# Mutations at the interface between a minibinder and a GreA/GreB family elongation factor

The target was a GreA/GreB family elongation factor from *Allomuricauda*.

Target sequence: MKFGDVIMEKTDYLALKKILNFHKYYHDYLQKDALDMLKERLDHAKIYDGSELPEGIVRLYSRITVAKKSGEKQSFQLVLEPDGVNDDNKVSVRSILGAALIGRSEGDQVVLPNKSDQIAIEKVEWMVTKDSMSYSIKNE

Starting minibinder: QSQEDILAEFALDFLEEVVEQLAGSVSITEEEVIQLVRLFFKDNGEEFDEEIFNRFFLENPENRRRFQRILREIRRRAQ

Folding the sequences together gives this model.
């Protein structure tokens, strides 16, 4: 990792690992490059409990601001659901962009697969929301 | 075989991979493992209760062996 390790919260790791195993079970081939990227990240991630997670780590349901080389900025929420959920400000972790961001740190430079696209992670915000609570693994 | 047989096999694959990778960095409990199996079946549209657990994890010799190995590894790391 050039500008930081892949660091992942335990619940995010478990959710993404289930997705990869589900893909094997149902043979879902959507976004093959993104799934390959997720597999690589999960295989090399350093995993933390949420209470021990460093600040500024990209998590599921984080709001992320990225900047392109041009200076153009973009903000969105990284989500577990597939693309096509009618919200322009959400990016699926199953997409190329989402897969490239999960587990990265605020301040990282990230190179997308075609190498001509490089983005900087300028800001990462995460807060407990309805979406993040509904996704959590809890023992009731 | 049945859909539940297939799901049980994939759940065990999932648990084996998870326990292996969490080694040394993050704890995972037996209770969390059972909850993960429940969620795995639920995500695939299947109920997971004591009867299903007994049938597919305890009464199936191969699945029982794999599941017991997972539990032994968790217990070993807890020491």
């Amino acid at each position: 990792m050039k500008f930081g390790d892949v660091i992942m919260e335990k619940t995010d790791y478990l959710a993404l690992k289930k997705i990869l195993n589900f893909h094997k079970y149902y043979h879902d081939y959507l976004q093959k490059d993104a799934l390959d990227m997720l597999k690589e990240r999960l295989d090399h991630a350093k995993i933390y409990d949420g209470s021990e997670l460093p600040e500024g780590i990209v998590r599921l349901y984080s709001r992320i601001t990225v900047a392109k080389k041009s200076g153009e900025k973009q903000s969105f929420q990284l989500v577990l659901e597939p693309d096509g959920v009618n919200d322009d400000n959400k990016v699926s972790v199953r997409s190329i962009l989402g897969a490239a961001l999960i587990g990265r740190s605020e301040g990282d430079q990230v190179v997308l697969p075609n190498k001509s696209d490089q983005i900087a992670i300028e800001k990462v915000e995460w807060m407990v929301t309805k979406d993040s609570m509904s996704y959590s693994i809890k023992n009731e | 075989q049945s859909q539940e047989d297939i799901l049980a096999e994939f759940a065990l694959d999932f648990l084996e991979e998870v326990v292996e990778q969490l080694a040394g960095s993050v704890s995972i409990t037996e209770e969390e493992v059972i909850q993960l199996v429940r969620l795995f079946f639920k995500d695939n549209g299947e109920e997971f209760d004591e009867e299903i657990f007994n049938r597919f994890f305890l009464e199936n010799p191969e699945n029982r062996r794999r599941f017991q190995r997972i539990l032994r590894e968790i217990r070993r790391r807890a020491q």

All complexes were modelled, so structures and binding outcomes alike were predictions rather than measurements.

## Polar side chains on the binder's first and second helices

In the first trial, E17K gave a predicted poorer binder than the starting design. Glu17, on the binder's first helix, had rested against target Lys17 and formed salt bridges with it and with Lys24. The lysine variant could not be placed reliably on the target, plausibly because the reversed charge turned attraction into repulsion.

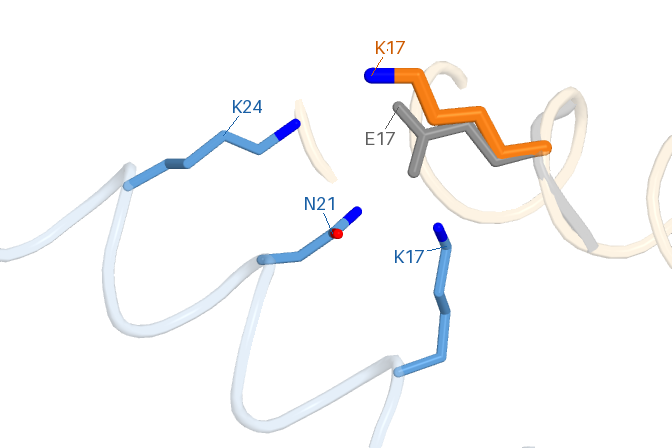
E17K laid onto the earlier design's pose, with the old side chain in gray, the new one in orange, and target Lys17, Asn21 and Lys24 in blue. Throughout, dashed lines are the polar contacts of just the one model drawn; the text goes by what most predictions agree on, which may be fewer bonds.

Once N44Y was in the sequence, predicted affinity was about the same. Asn44, on the binder's second helix, lay against target Phe22, and tyrosine kept that contact while also reaching Tyr26. The added aromatic contact brought no evident benefit, and asparagine was retained.

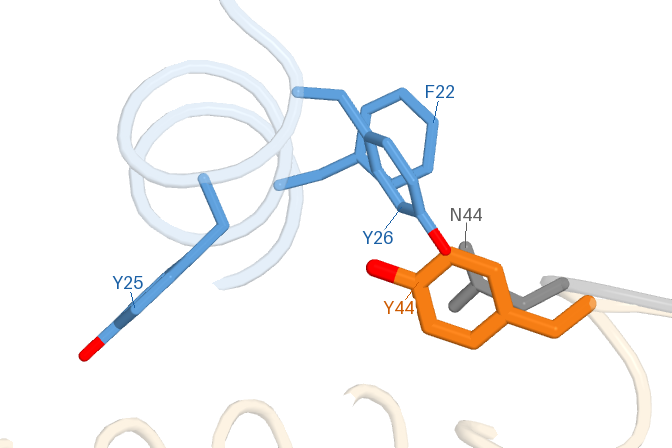
N44Y beside target Phe22, Tyr25 and Tyr26.

In modelled binding, the E32K variant was impaired. Glu32, also on the binder's second helix, had formed a salt bridge with target Lys10, whereas the variant yielded no dependable complex. A positive charge facing that lysine was probably unfavorable.

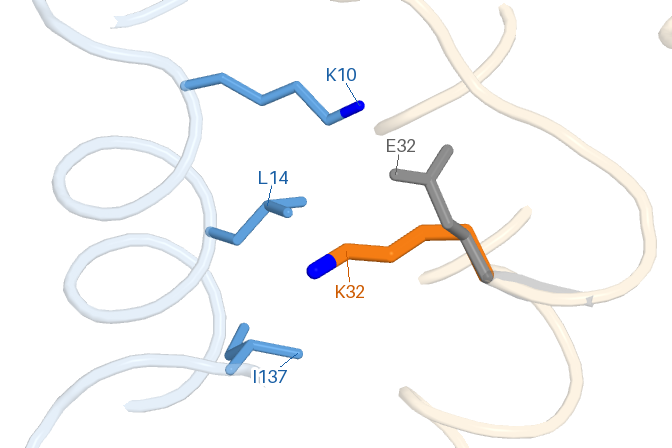
E32K laid onto the earlier design's pose, with target Lys10, Leu14 and Ile137.

## The target backbone from Leu42 to Ala45

If tested, Q21N was expected to fall behind the working design, which was still the starting sequence. Gln21, on the binder's first helix, had packed against target Tyr13 and Ile47 and hydrogen-bonded to Tyr13 and the backbone of Leu42. With asparagine the binding mode became uncertain, suggesting that an amide one methylene shorter could not reach these partners.

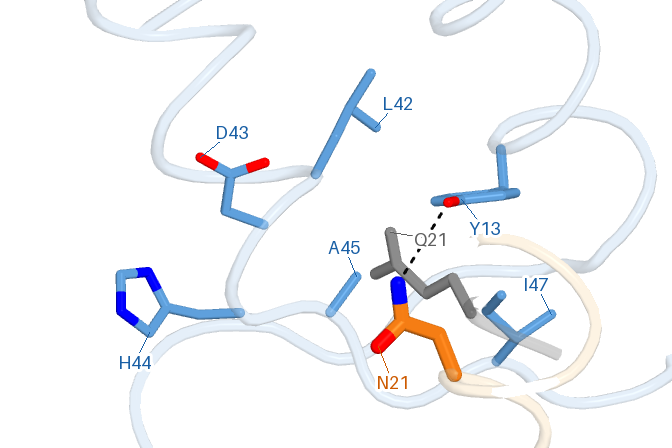
Q21N with target Tyr13, Leu42 to Ala45, and Ile47.

Placing Q21K in the binder made it, by prediction, a far better binder than the working design. Lysine preserved the packing against target Tyr13 and Ile47 and, although the hydrogen bond to Tyr13 was lost, bonded to the backbone of Leu42, Asp43 and Ala45. A target helix ends here, and the exposed carbonyl oxygens at such a site suit an ammonium group, which probably explained the gain. Q21K was carried forward.

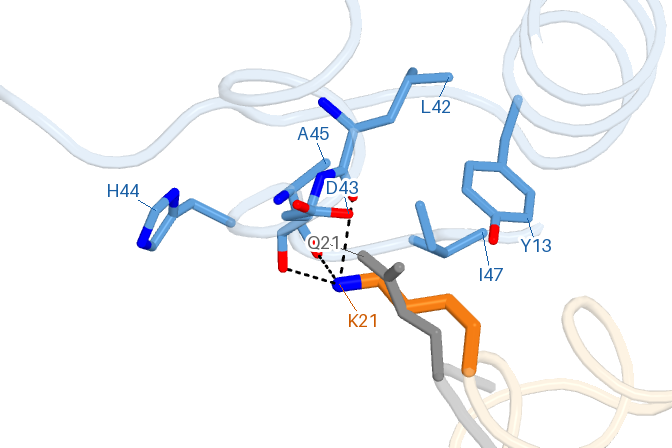
Q21K with target Tyr13, Leu42 to Ala45, and Ile47.

## The surface around target Phe22

With F40Y added, computed affinity was essentially unchanged. Phe40, on the binder's second helix, had leaned on target Lys18. Tyrosine also touched Phe22 and hydrogen-bonded to Asn21, but binder Glu17 lost its own hydrogen bond to that asparagine. Gain and loss may have cancelled, and the mutation was not kept.

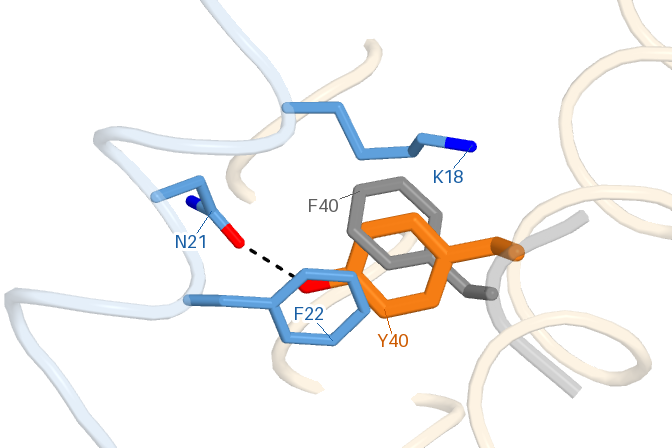
F40Y near target Lys18, Asn21 and Phe22.

Binding of the F10Q variant was predicted to be impaired. In the working design, Phe10 on the first helix covered target Asn21, Phe22 and Tyr25, while glutamine met only Tyr25. A polar amide appeared to be a poor match for this largely aromatic patch.

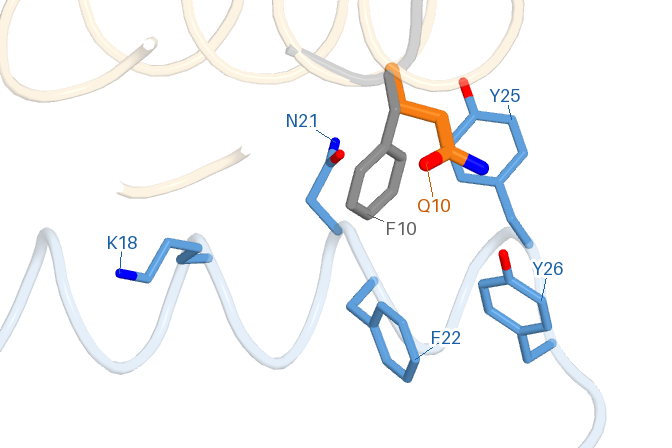
F10Q facing target Asn21, Phe22, Tyr25 and Tyr26.

In a test, F10M would be expected to come out ahead of the working design. Methionine gave up the phenylalanine's contact with target Asn21, kept Phe22 and Tyr25, and reached Tyr26. Being nonpolar, unlike glutamine, and more flexible than phenylalanine, it may have fitted more closely among the rings. F10M joined Q21K in the working design.

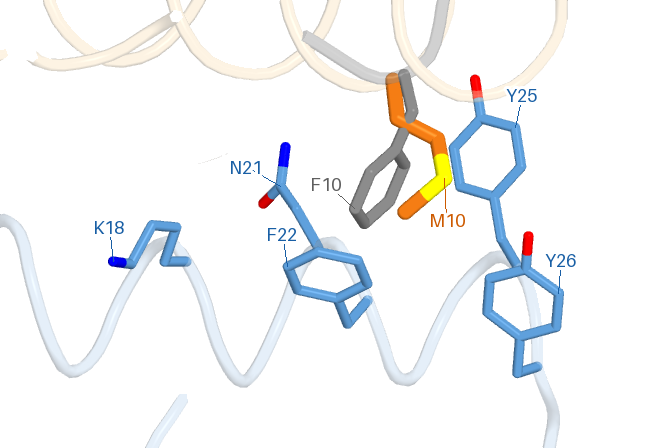
F10M facing target Asn21, Phe22, Tyr25 and Tyr26.

## The binder's charged contacts

The K21H mutation produced what was predicted to be a far poorer binder. Histidine still hydrogen-bonded to the backbone of target Leu42 and Asp43 and touched Ile47, but it only packed against Ala45 and left Tyr13. Backbone hydrogen bonds appeared from binder His21 and Ala23 to target Ile47 and from binder Ser25 to target Glu52, and Ala23 met target Tyr48. Meanwhile, binder Glu17 lost its salt bridge to target Lys24, and binder Leu22 its contact with Tyr13. The new contacts apparently could not compensate for these losses or for lysine's reach and charge.

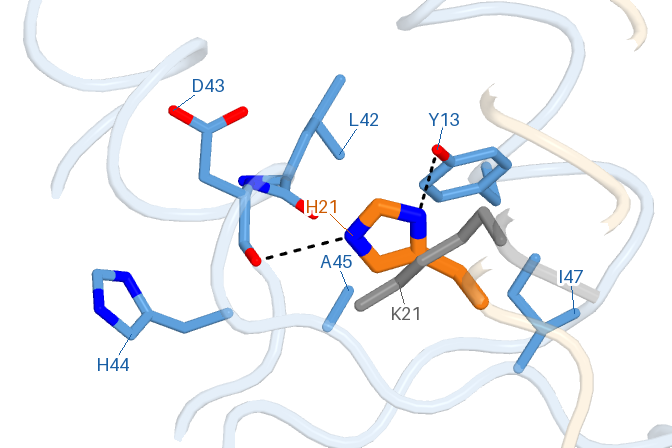
K21H with target Tyr13, Leu42 to Ala45, and Ile47.

Once E17L was introduced, predicted affinity was much lower. Leucine could in principle have packed along target Lys17 as glutamate did, but it could not form the salt bridges to Lys17 and Lys24, and no reliable bound arrangement emerged. Removing the negative charge thus seemed damaging even without reversing it.

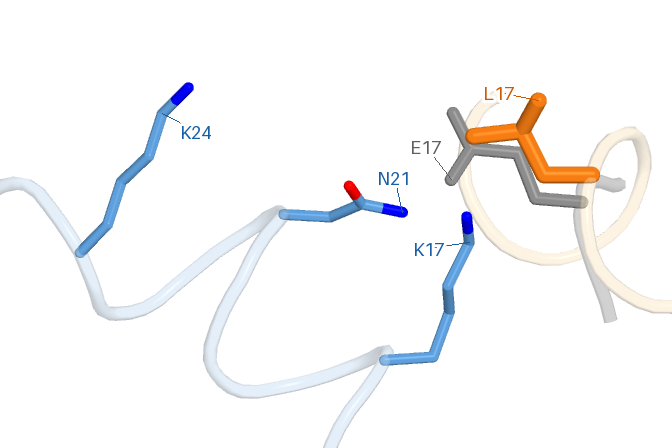
E17L beside target Lys17, Asn21 and Lys24.

In terms of computed binding, the D43R variant was severely impaired. Asp43, on the binder's second helix, had formed a salt bridge with target Lys18, and with arginine the binder's placement became uncertain. The likely cause was a long, positive side chain where a short acid had complemented the lysine.

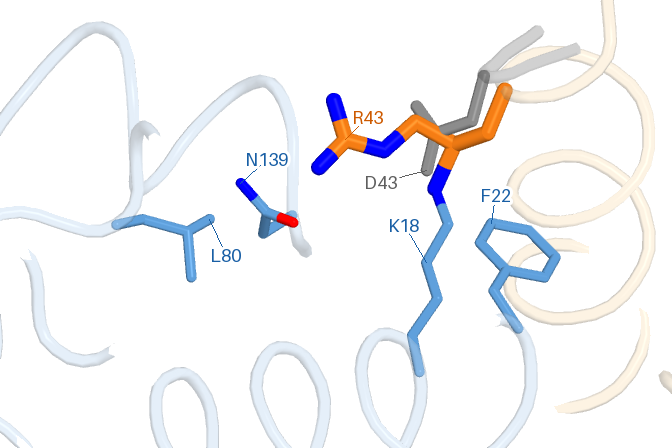
D43R with target Lys18, Phe22, Leu80 and Asn139.

## The edge near target Tyr26

If tested, Q3R was expected to finish level with the working design. Gln3, near the binder's amino terminus, only grazed target Tyr26, and arginine found no consistent partner. There seemed to be little to lose at this peripheral position, and glutamine stayed.

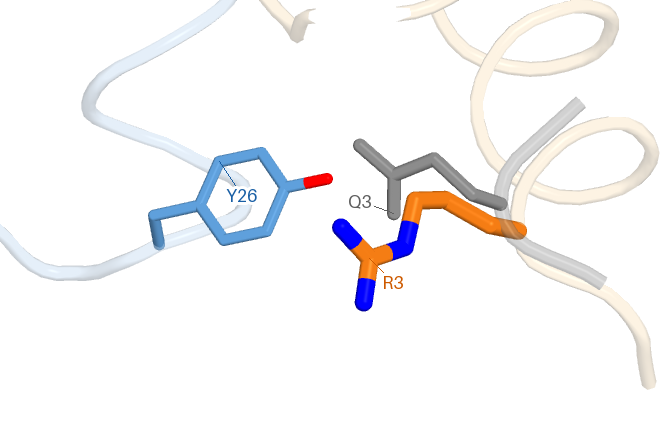
Q3R near target Tyr26.

## Along the target helix from Lys10 to Lys24

Introducing L36F gave a predicted poorer binder than the working design. Leu36, on the binder's second helix, had contacted target Leu14 and Ile137, whereas phenylalanine retained only Leu14. A salt bridge gained between binder Asp13 and target Lys24 did not make up the difference. The larger, flat ring presumably fitted this aliphatic site less well.

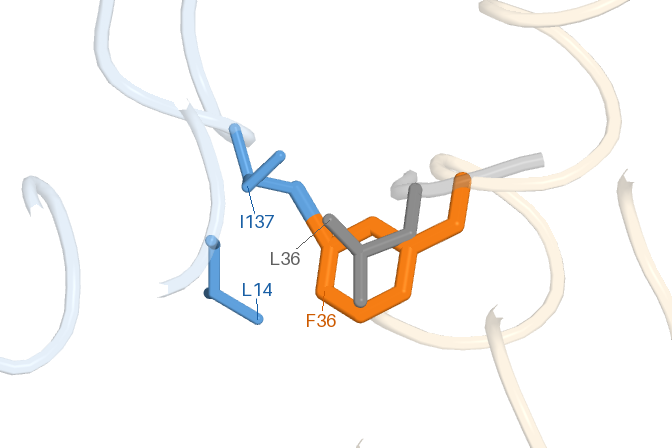
L36F with target Leu14 and Ile137.

With K21W in the sequence, modelled affinity fell sharply. Lysine had lain against target Tyr13 and Ile47 while bonding to the backbone of Leu42, Asp43 and Ala45, but the tryptophan variant gave no trustworthy complex. A bulky, neutral indole probably could neither follow the same path nor replace the ammonium group.

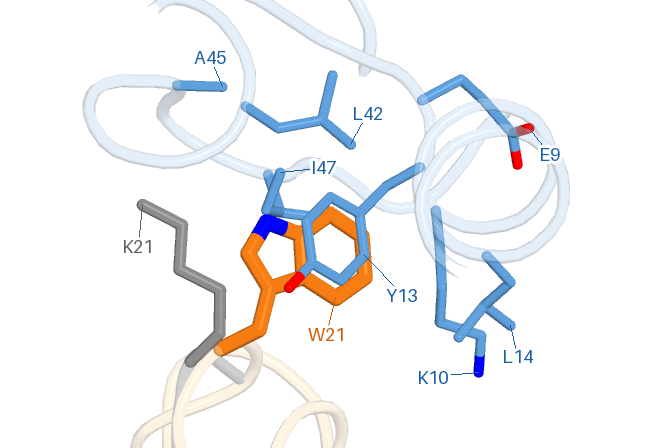
K21W laid onto the earlier design's pose, with target residues including Tyr13, Leu42, Ala45 and Ile47.

Predicted binding was greatly impaired in the E17M variant. Methionine had no charge with which to maintain the glutamate's salt bridges to target Lys17 and Lys24, and the binder could not be positioned with confidence. Together with the lysine and leucine variants, this suggested that neither length nor hydrophobicity could substitute for the carboxylate.

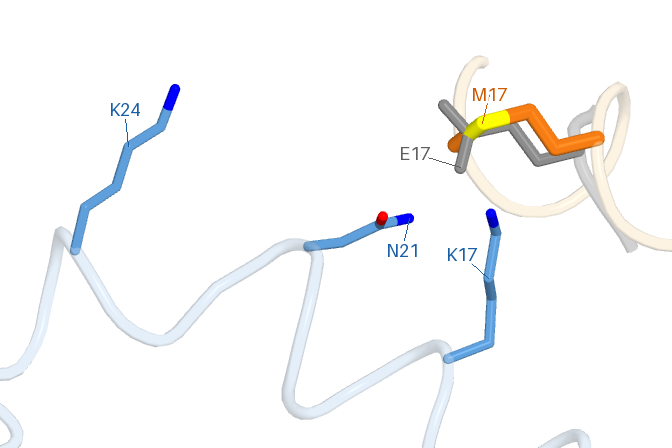
E17M beside target Lys17, Asn21 and Lys24.

Put to a test, F40L would be expected to roughly match the working design. Phenylalanine had packed against target Lys18, while leucine merely brushed Lys18 and Asn21. Since neither tyrosine's added contacts nor leucine's lighter ones shifted the outcome, the ring at binder position 40 appeared to contribute little. Phe40 was left in place.

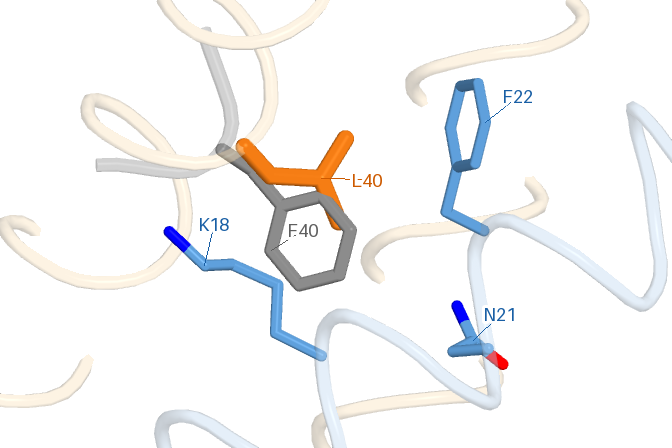
F40L near target Lys18, Asn21 and Phe22.

The E32N mutation made for a far poorer binder in the prediction. In the working design, Glu32 paired with target Lys10 and lay against Ile137, but asparagine made no lasting contact. Binder Phe14 also lost target Asn21, and Val26 in the binder's loop lost target Ile47 and Tyr48. As E32K had also fared badly, the salt bridge probably helped to hold the wider interface in register.

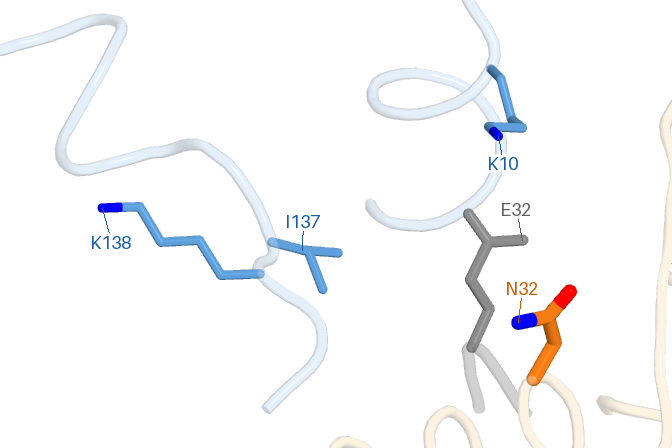
E32N with target Lys10, Ile137 and Lys138.

Once F14Y was in the sequence, predicted affinity was higher. Phe14, on the binder's first helix, had packed against target Lys17, Lys18 and Asn21. Tyrosine preserved this packing and added a hydrogen bond to the backbone of target Leu14, although binder Leu22 lost contact with target Tyr13. The hydroxyl probably supplied a polar anchor without disturbing the ring, and F14Y was adopted.

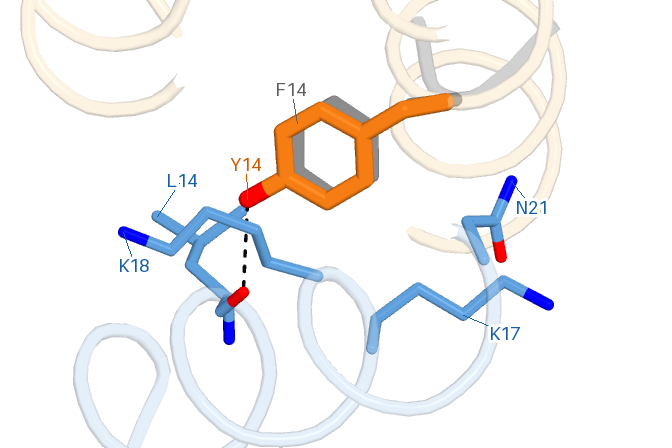
F14Y with target Leu14, Lys17, Lys18 and Asn21.

## The interface as a whole

The best design carried M at position 10, Y at 14 and K at 21, the combination F10M+F14Y+Q21K. It was predicted to bind far better than the starting design, and its interface was modelled with confidence.

Final minibinder: QSQEDILAEMALDYLEEVVEKLAGSVSITEEEVIQLVRLFFKDNGEEFDEEIFNRFFLENPENRRRFQRILREIRRRAQ

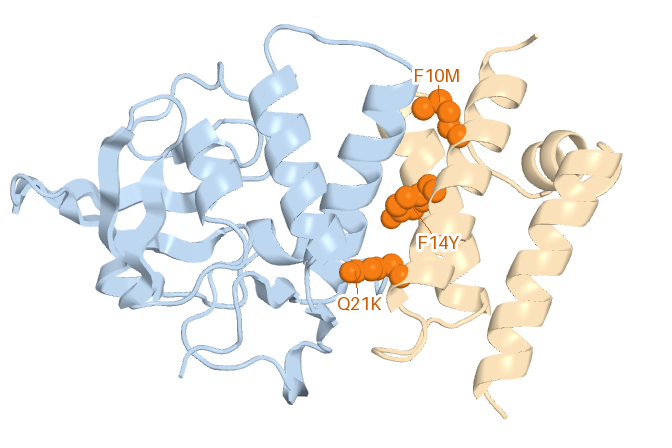
The final complex, with the target in pale blue, the binder in pale orange and the side chains changed by F10M+F14Y+Q21K as orange spheres.

The predictions favored a binder that met the target's lysine-rich helix with acidic side chains: Glu17 opposite target Lys17 and Lys24, Glu32 opposite Lys10 (and, in the final complex, Lys138), and Asp43 opposite Lys18. Binder position 21 instead called for a long, slender, positive side chain, with lysine passing target Tyr13 and Ile47 to reach the backbone of Leu42, Asp43 and Ala45.

Among the binder's packing residues, the models preferred flexible, nonpolar methionine at position 10, against target Phe22, Tyr25 and Tyr26. They favored tyrosine at position 14, where it could both pack and bond to the target backbone, and leucine at position 36, touching target Leu14 and Ile137. Binder positions 3, 40 and 44 were indifferent to the mutations tried.

The predictions argued against positive charge at binder positions 17, 32 and 43, and against neutral replacements at 17 and 32. They also disfavored a short amide or a ring at 21, a polar amide at 10 and a larger aromatic side chain at 36. Additional contacts alone did not ensure better predicted binding, which improved where a side chain kept most of the existing packing and added chemistry suited to the neighboring target surface.